Student: The target is a PilZ domain-containing protein from Bacillales, possibly just one domain of it: MLYKRTEYFRYTFGEPLEAEFRIFKAEGQSNPGECKMLDLSPGGAKLYSTYDIPVGQRDVRLSLKFTVYNYPLDIYGKVLWKKPFNQGHMYGFEFEEDRKLGELIIGELKLRRRAEADAER

The starting binder is a nanobody: EVQLVESGGGLVQPGGSLTLSCAASGFTVRYSTMAWYRQAPGKKRELVAGIASESLISYMDSVKGRFTISRDNAKNSVYLQMNSLRAEDTAVYYCATDSWNILTDDQVWGQGTLVTVSS

In silico complex, binder last:
């Protein structure tokens, strides 16, 4: 897939990666919800979930927990869009700006791609 | 350059079957969310079927049990098997990919292939 200039690197998982989100509001945080990650870049992810996650609410912040290769990641962000798919929704999730986390994502994706290529030999 | 080329449309009687094909170039179907949409005259384009992975497939309610989306990674192609066709299935069918920009829901579309279900 060709990437837009604002996304230097995007990885699409062969099987969606299991992930966990939490919703943070002024009154507290939600219990964890399950989601699946279809695509990942340093700036965001495409998700699928049967949970109905709010879009565009300024008092709502989400965390997304997942492991690409070895290092567990916990990234804050917000959903920008959603659309119906299967029994739930696809979501575009934008990460909060964090250069160190972006670099870690790139490193983990490179390791995962290397491991996948070696396994296919 | 990303391109999607649909084929397999035609005229078929109610109850009949057709297989639509979508040949992709410029990207790998295996690693993309692929979809079939349709648009009947005077109506908005609607999602018919989508495949994000072999374990994550979506169908609109009216086609469940009759249509099957699949992909052939070796041929870099996506298919829509349409069985038990009805008059309301008459539309132009489009192949699309949903994964070109994570931060938007933008898509790349094919030119479409016409399916007419008529006696």
């Amino acid at each position: 897939m060709l990437y837009k200039r604002t996304e230097y690197f995007r990885y699409t998982f062969g099987e969606p990666l299991e992930a966990e989100f939490r919703i943070f509001k002024a009154e507290g945080q939600s219990n964890p919800g399950e989601c699946k990650m279809l695509d990942l870049s340093p700036g965001g992810a495409k998700l699928y979930s049967t949970y109905d996650i709010p879009v565009g609410q300024r008092d709502v912040r989400l965390s997304l927990k997942f492991t690409v290769y070895n290092y567990p990641l916990d990234i804050y962000g917000k959903v920008l869009w959603k659309k119906p798919f299967n029994q739930g929704h696809m979501y575009g999730f934008e990460f909060e700006e964090d250069r160190k986390l972006g670099e870690l994502i790139i490193g983990e994706l490179k390791l995962r791609r290397r491991a996948e290529a070696d396994a296919e030999r | 350059e990303v391109q999607l080329v649909e084929s397999g449309g035609g005229l078929v009687q109610p109850g009949g079957s057709l297989t639509l094909s979508c040949a992709a170039s410029g990207f790998t179907v295996r690693y993309s969310t692929m979809a079939w949409y349709r648009q009947a005259p005077g109506k908005k384009r609607e999602l018919v079927a989508g495949i994000a992975s072999e374990s994550l497939i979506s169908y609109m309610d009216s086609v469940k049990g009759r249509f099957t989306i699949s992909r052939d990674n070796a041929k870099n192609s996506v298919y829509l098997q349409m069985n038990s066709l009805r008059a309301e299935d008459t539309a132009v069918y489009y192949c699309a990919t949903d994964s070109w920009n994570i931060l938007t829901d933008d898509q790349v579309w094919g030119q479409g292939t016409l399916v007419t279900v008529s006696s």

Where do they meet?

Tutor: Every statement about binding here rests on computed structures and outcomes, with no experimental data behind it. Numbering is sequential along each chain, without an antibody scheme.

The site spans several target strands and adjoining loops. The binder's CDR1 lies against target Thr12 and Gly14, while CDR2 covers target Pro16, Leu38, Tyr48, Phe85 and Asn86. CDR3 reaches a region that includes target Arg10, Lys46, Leu80 and Trp81.

Student: What does the replacement T104S, in the binder's CDR3, do?

Tutor: Predicted binding is stronger. Threonine and serine both hydrogen-bond to target Trp81 through the backbone, so that bond does not need threonine's methyl group. Elsewhere, binder Tyr31 loses touch with target Gly14. These contacts don't explain the gain, but the mutant becomes the parent sequence, the best so far and the basis for further changes.

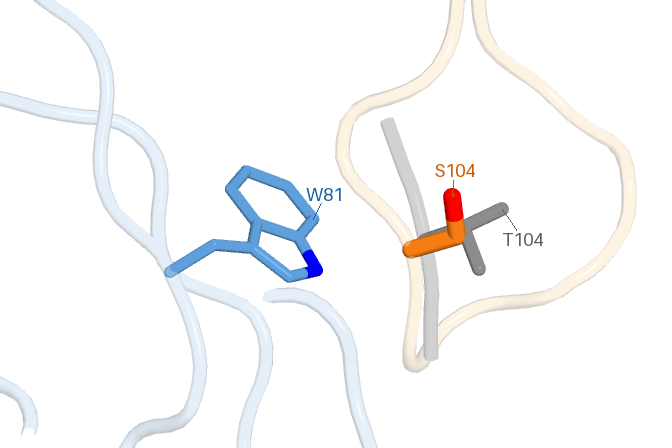
T104S beside target Trp81, with the old side chain in gray, the new one in orange and the target in blue. These views use one predicted model apiece and draw its polar contacts as dashes; the description keeps to bonds found in a majority of the models.

Student: And L56S, in CDR2?

Tutor: It is predicted to destabilize the complex severely. Binder Leu56 rests against target Tyr48, Phe85 and Asn86, whereas the mutant cannot be placed reliably. A small, polar serine probably cannot cover those aromatic rings as leucine does.

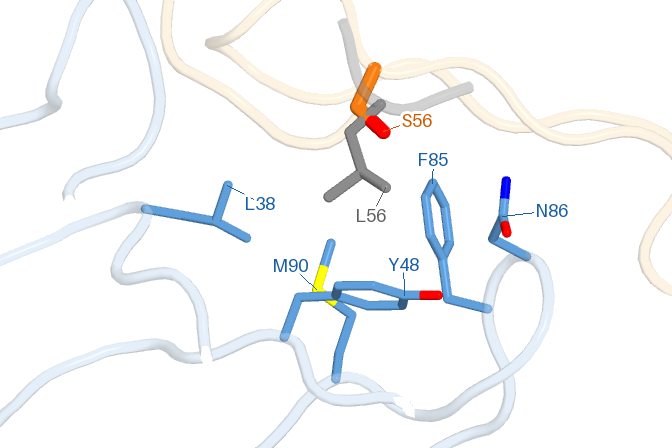
L56S laid onto the earlier design's pose, with target Leu38, Tyr48, Phe85, Asn86 and Met90.

Student: How does S58K fare, further along CDR2?

Tutor: It underperforms badly in silico. Binder Ser58 fits against target Phe85 and Asn86 and hydrogen-bonds to the latter's backbone. The lysine mutant has no dependable binding geometry, so I can only infer that a long, charged side chain cannot reproduce that close fit.

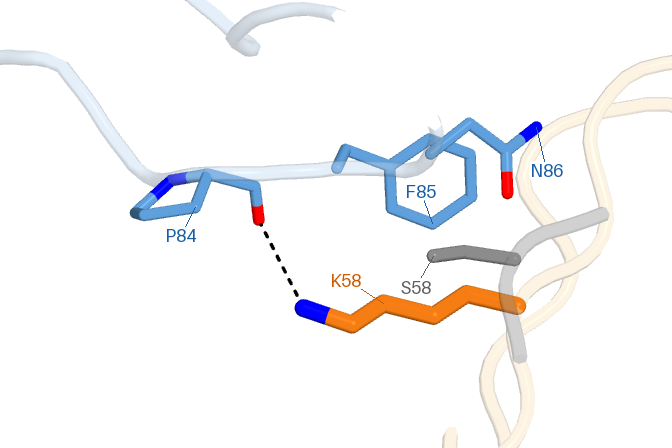
S58K with target Pro84, Phe85 and Asn86.

Student: What about methionine at binder position 56, L56M?

Tutor: Predicted binding is much weaker, and how this mutant sits on the target is uncertain. Methionine is hydrophobic too, but unbranched and more flexible. That suggests the patch around target Tyr48 and Phe85 favors leucine's shape as well as its nonpolar character.

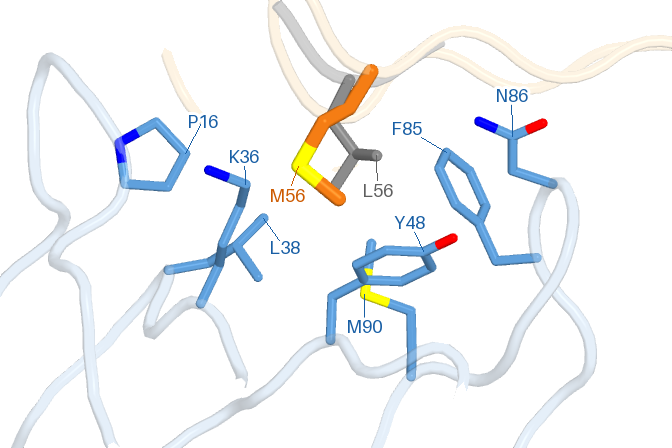
L56M among target residues including Leu38, Tyr48, Phe85 and Asn86.

Student: What happens with A52I, also in CDR2?

Tutor: The complex is predicted to be strongly destabilized. The methyl group of binder Ala52 nestles against target Leu38 and Phe85, and with isoleucine no trustworthy arrangement emerges. There may be too little room for a larger side chain, and the parent sequence still carries only T104S.

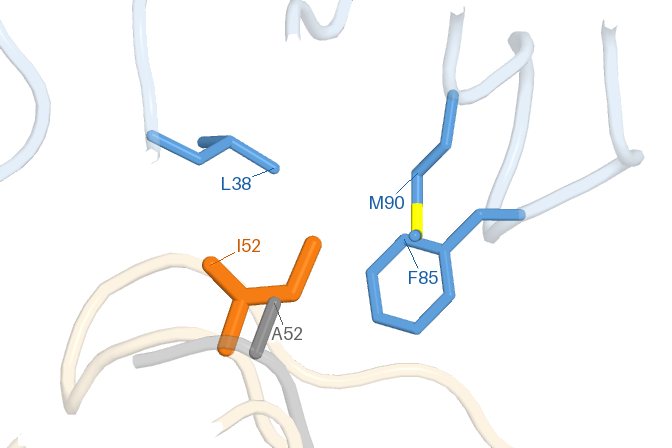
A52I near target Leu38, Phe85 and Met90.

Student: And D105P, in CDR3?

Tutor: This mutant outperforms the parent sequence in silico, so D105P is carried forward with T104S. Proline lies against target Trp81, as aspartate does. Binder Tyr31 gains a backbone hydrogen bond to target Arg10, while binder Ser104 loses its bond to target Trp81. Proline restricts the backbone and often sits well on aromatic rings, so it may hold the loop in a suitable shape.

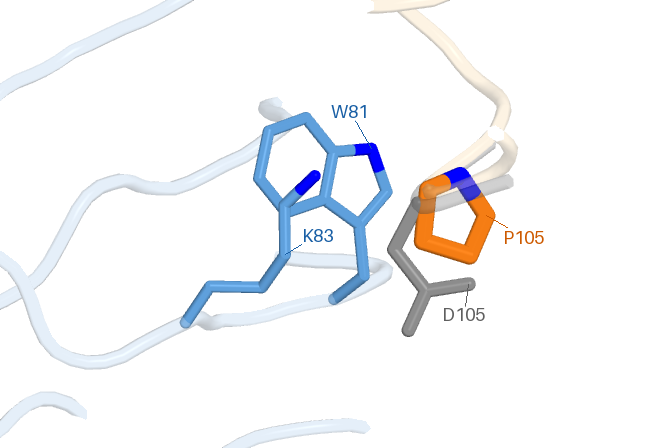
D105P with target Trp81 and Lys83.

Student: What does an aromatic ring do in CDR2, with L56F?

Tutor: It makes predicted binding far weaker. In this parent sequence, Leu56 touches target Leu38, Tyr48 and Phe85. Phenylalanine keeps those and adds target Met90, but binder Tyr31, Ala52 and Ser53 lose their packing against target Thr12, Phe85 and Pro16, respectively. The ring seems to fit at its neighbors' expense.

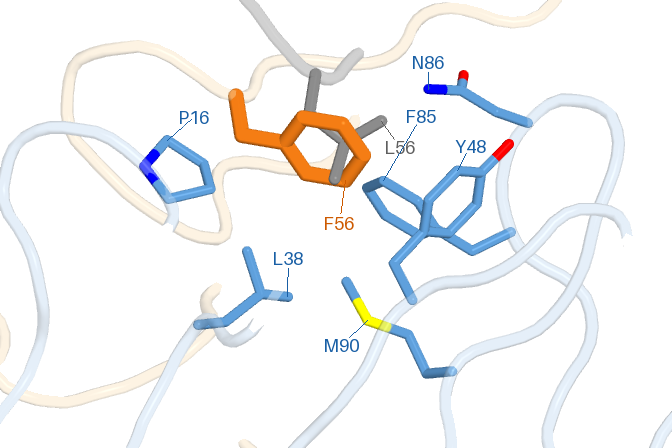
L56F amid target Pro16, Leu38, Tyr48, Phe85, Asn86 and Met90.

Student: How about D98W, in CDR3?

Tutor: That is predicted to destabilize the complex greatly. Binder Asp98 forms salt bridges with target Lys46 and Lys83, which tryptophan trades for contact with target Trp81 and Phe85. A backbone hydrogen bond to target Arg10 also passes from binder Tyr31 to Trp100. The added packing apparently cannot make up for depriving the lysines of their negative partner.

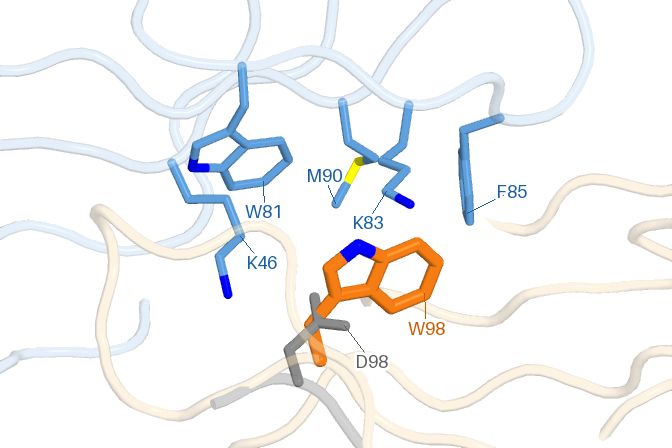
D98W with target Lys46, Trp81, Lys83, Phe85 and Met90.

Student: What is the result of S53F, in CDR2?

Tutor: Predicted binding is weaker. Binder Ser53 touches target Pro16, and phenylalanine extends to target Lys36, Leu38 and Tyr48 as well. Binder Tyr31 picks up target Gly14 but loses its bond to target Arg10, and binder Glu54 ends up near target Glu15. That lost bond and the repulsion between negative charges may outweigh the broader contact.

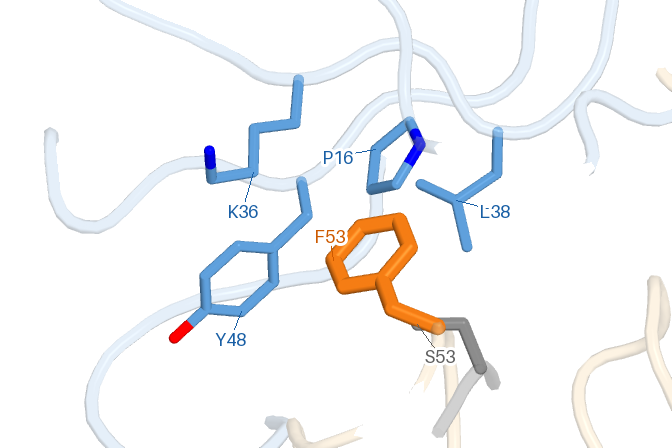
S53F beside target Pro16, Lys36, Leu38 and Tyr48.

Student: And valine at the same position, S53V?

Tutor: It is predicted to stabilize the complex, and it joins T104S and D105P in the parent sequence. Valine meets target Pro16 just as serine does, with no contact changes elsewhere. A compact nonpolar group plausibly suits the proline ring better than a hydroxyl, without the disturbance that phenylalanine brings.

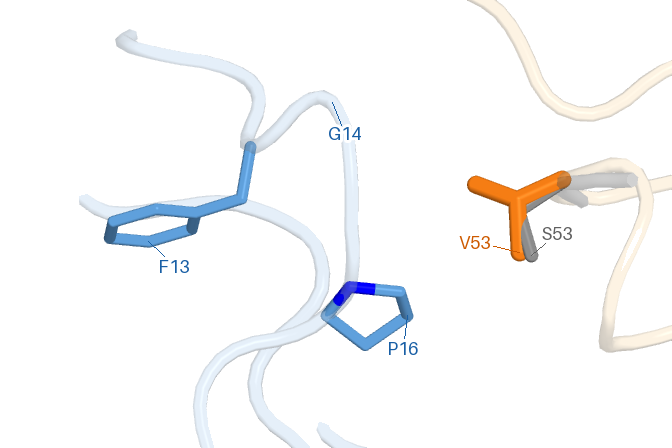
S53V with target Phe13, Gly14 and Pro16.

Student: Back in CDR3, what does P105I do?

Tutor: It underperforms by a wide margin in silico. In the current parent sequence, Pro105 rests on target Trp81 and also makes a backbone hydrogen bond to target Lys83. Isoleucine keeps the packing but not the bond, and binder Ile102 loses contact with target Lys46. This points to proline's ring geometry mattering more than hydrophobicity alone.

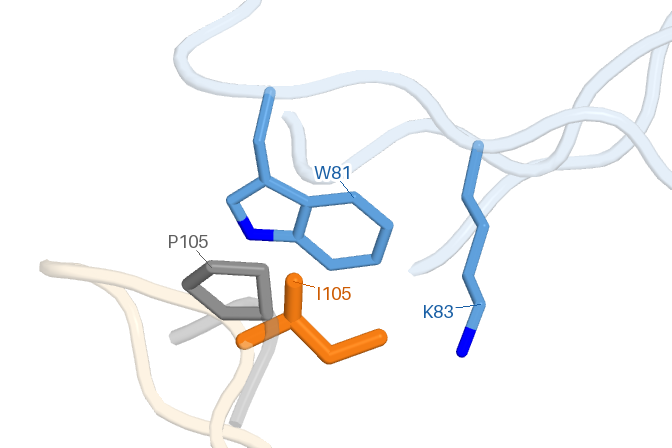
P105I next to target Trp81 and Lys83.

Student: How does S58L turn out, in CDR2?

Tutor: Predicted binding is far weaker, and the mutant's position on the target is unresolved. Leucine lacks the hydroxyl that binder Ser58 offers the backbone of target Asn86. Since leucine and lysine both do poorly, extra bulk or the missing hydroxyl is a likelier cause than charge.

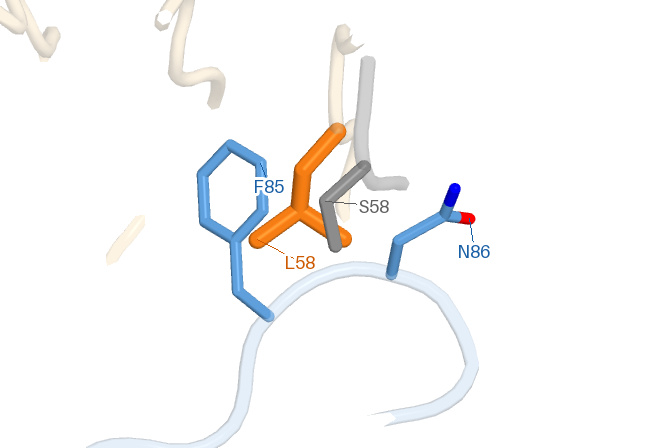
S58L with target Phe85 and Asn86.

Student: What about T33I, in CDR1?

Tutor: The prediction is a large destabilization of the complex. Binder Thr33 hydrogen-bonds to target Lys46, whereas isoleucine leans on target Met90. Backbone bonds from binder Tyr31 to target Arg10 and from binder Ile102 to target Trp81 disappear, though binder Ser99 gains one to target Arg10. The lysine probably needs a polar partner here.

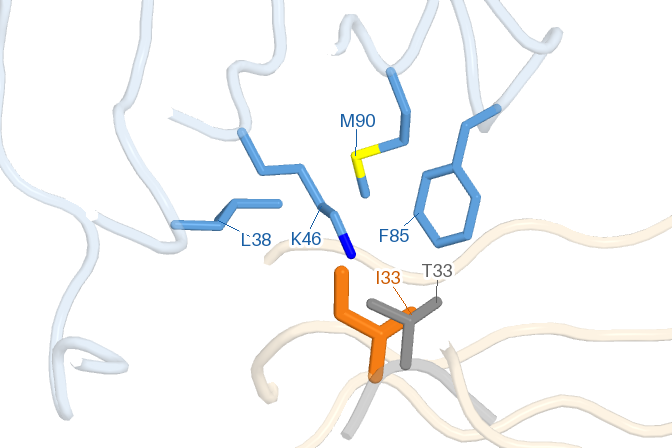
T33I among target Leu38, Lys46, Phe85 and Met90.

Student: And G50E, in CDR2?

Tutor: In silico, it underperforms heavily. Binder Gly50 only grazes target Phe85, while glutamate lies against that ring and forms a salt bridge with target Lys83. However, binder Pro105 loses its backbone bond to that lysine, and target Arg10 loses both its bond with binder Tyr31 and its packing with binder Trp100. Making room for the new salt bridge seems to cost more than it returns.

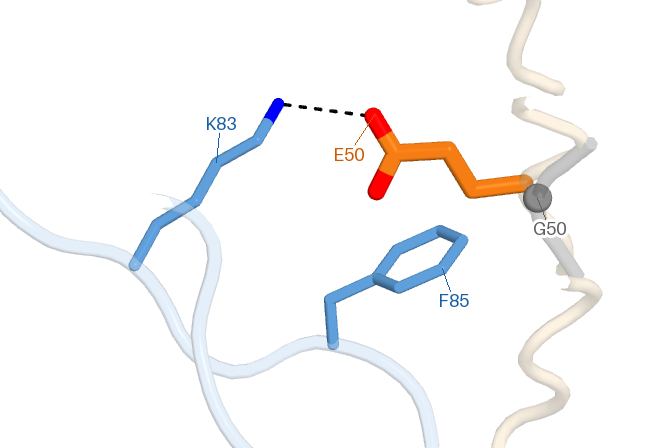
G50E with target Lys83 and Phe85.

Student: What follows from W100Q, in CDR3?

Tutor: Predicted binding is about the same, and the parent sequence keeps tryptophan. Binder Trp100 hydrogen-bonds to the backbone of target Tyr8 and lies along target Arg10. Glutamine hydrogen-bonds to that arginine instead, while binder Ile57 loses its backbone bond to target Asn86. The new polar contact may roughly offset the losses.

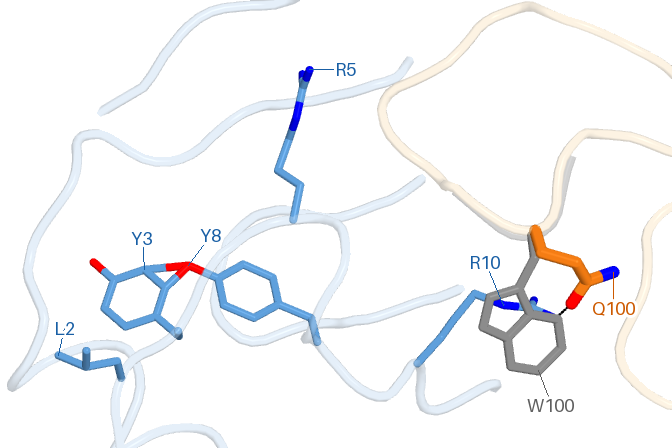
W100Q near target Leu2, Tyr3, Arg5, Tyr8 and Arg10.

Student: How does S58K behave now that the parent sequence includes Val53 and Pro105?

Tutor: Once again, predicted binding is much weaker, with no reliable placement of the mutant. The replacements elsewhere evidently do not relieve the preference for serine against target Phe85 and Asn86.

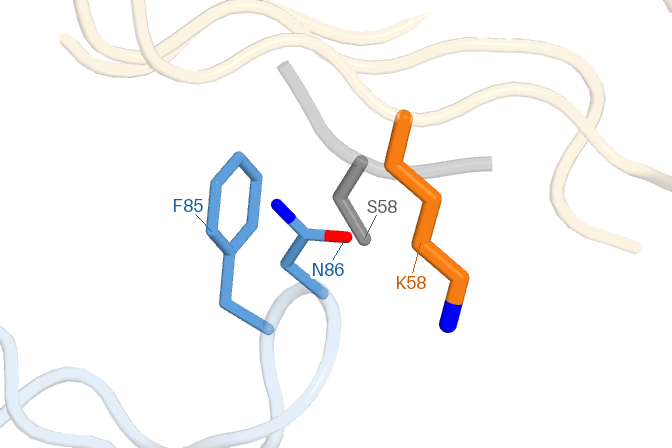
S58K beside target Phe85 and Asn86.

Student: And L56F on this same parent sequence?

Tutor: It is still predicted to destabilize the complex sharply. Like leucine, phenylalanine touches target Leu38, Tyr48 and Phe85, but it now reaches target Pro16 and Lys36 and leaves target Asn86. Binder Ile57 also loses its backbone bond to that asparagine. In both backgrounds, the larger ring appears to unsettle other parts of the interface.

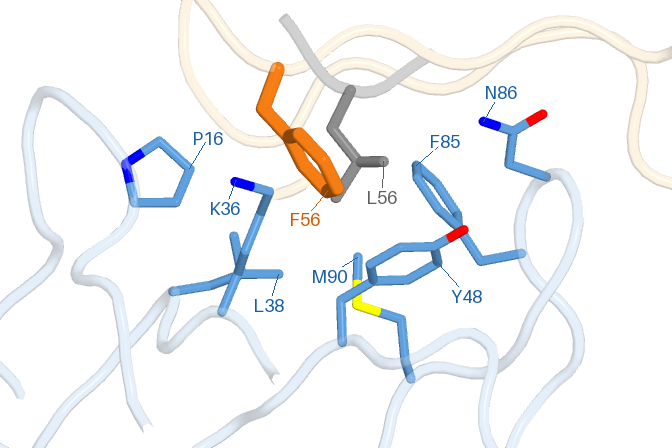
L56F with target residues including Pro16, Lys36, Leu38, Tyr48, Phe85 and Asn86.

Student: What does A52M do, in CDR2?

Tutor: It greatly underperforms the parent sequence in silico. Methionine retains alanine's contacts with target Leu38 and Phe85 and adds target Met90. Meanwhile, binder Thr33 loses its hydrogen bond to target Lys46, and the backbone bond to target Arg10 shifts from binder Tyr31 to Ser99. Together with A52I, this suggests a space too tight for a large side chain, whether branched or flexible.

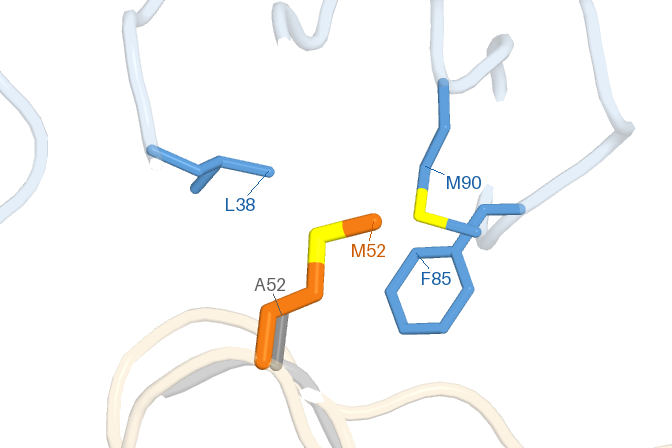
A52M with target Leu38, Phe85 and Met90.

Student: Which design ranks highest overall?

Tutor: The one carrying S53V, T104S and D105P. Its predicted binding is far stronger than the starting nanobody's, and its interface is modelled with confidence. Its sequence is: EVQLVESGGGLVQPGGSLTLSCAASGFTVRYSTMAWYRQAPGKKRELVAGIAVESLISYMDSVKGRFTISRDNAKNSVYLQMNSLRAEDTAVYYCATDSWNILSPDQVWGQGTLVTVSS

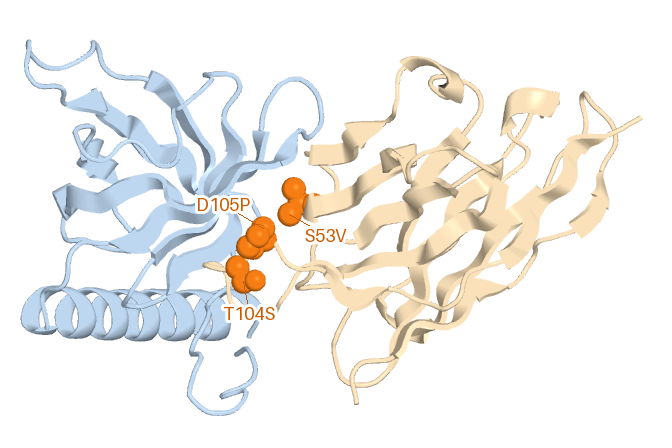
The whole final complex, with the target in pale blue, the binder in pale orange and the side chains from S53V, T104S and D105P as orange spheres.

Student: So what does this target want from a binder?

Tutor: The predictions favor a closely sized CDR2 over the largely nonpolar surface of target Pro16, Leu38, Tyr48 and Phe85. On the binder, that means tiny Gly50 and Ala52, compact Val53 and branched Leu56, with Ser58 and the Ile57 backbone hydrogen-bonding to target Asn86.

They also favor polar partners for the target's lysines: binder Asp98 for Lys46 and Lys83, and binder Thr33 for Lys46. Beside target Trp81, the preferred binder residues are a small Ser104 and a rigid Pro105, while binder position 100 accepts tryptophan or glutamine. Binder Tyr31 meets target Arg10 and Thr12, binder Ile102 tucks in around target Gly44 to Lys46, and binder Leu103 covers target Leu80 and Glu94, though no mutant tests these side chains.

The predictions argue against bulk at binder positions 50, 52 and 58, an aromatic ring at 53, a departure from leucine's shape at 56, and hydrophobic replacements at 33 and 98. Larger side chains here often touch more of the target yet weaken predicted binding, so each added contact needs weighing against what the rest of the interface loses.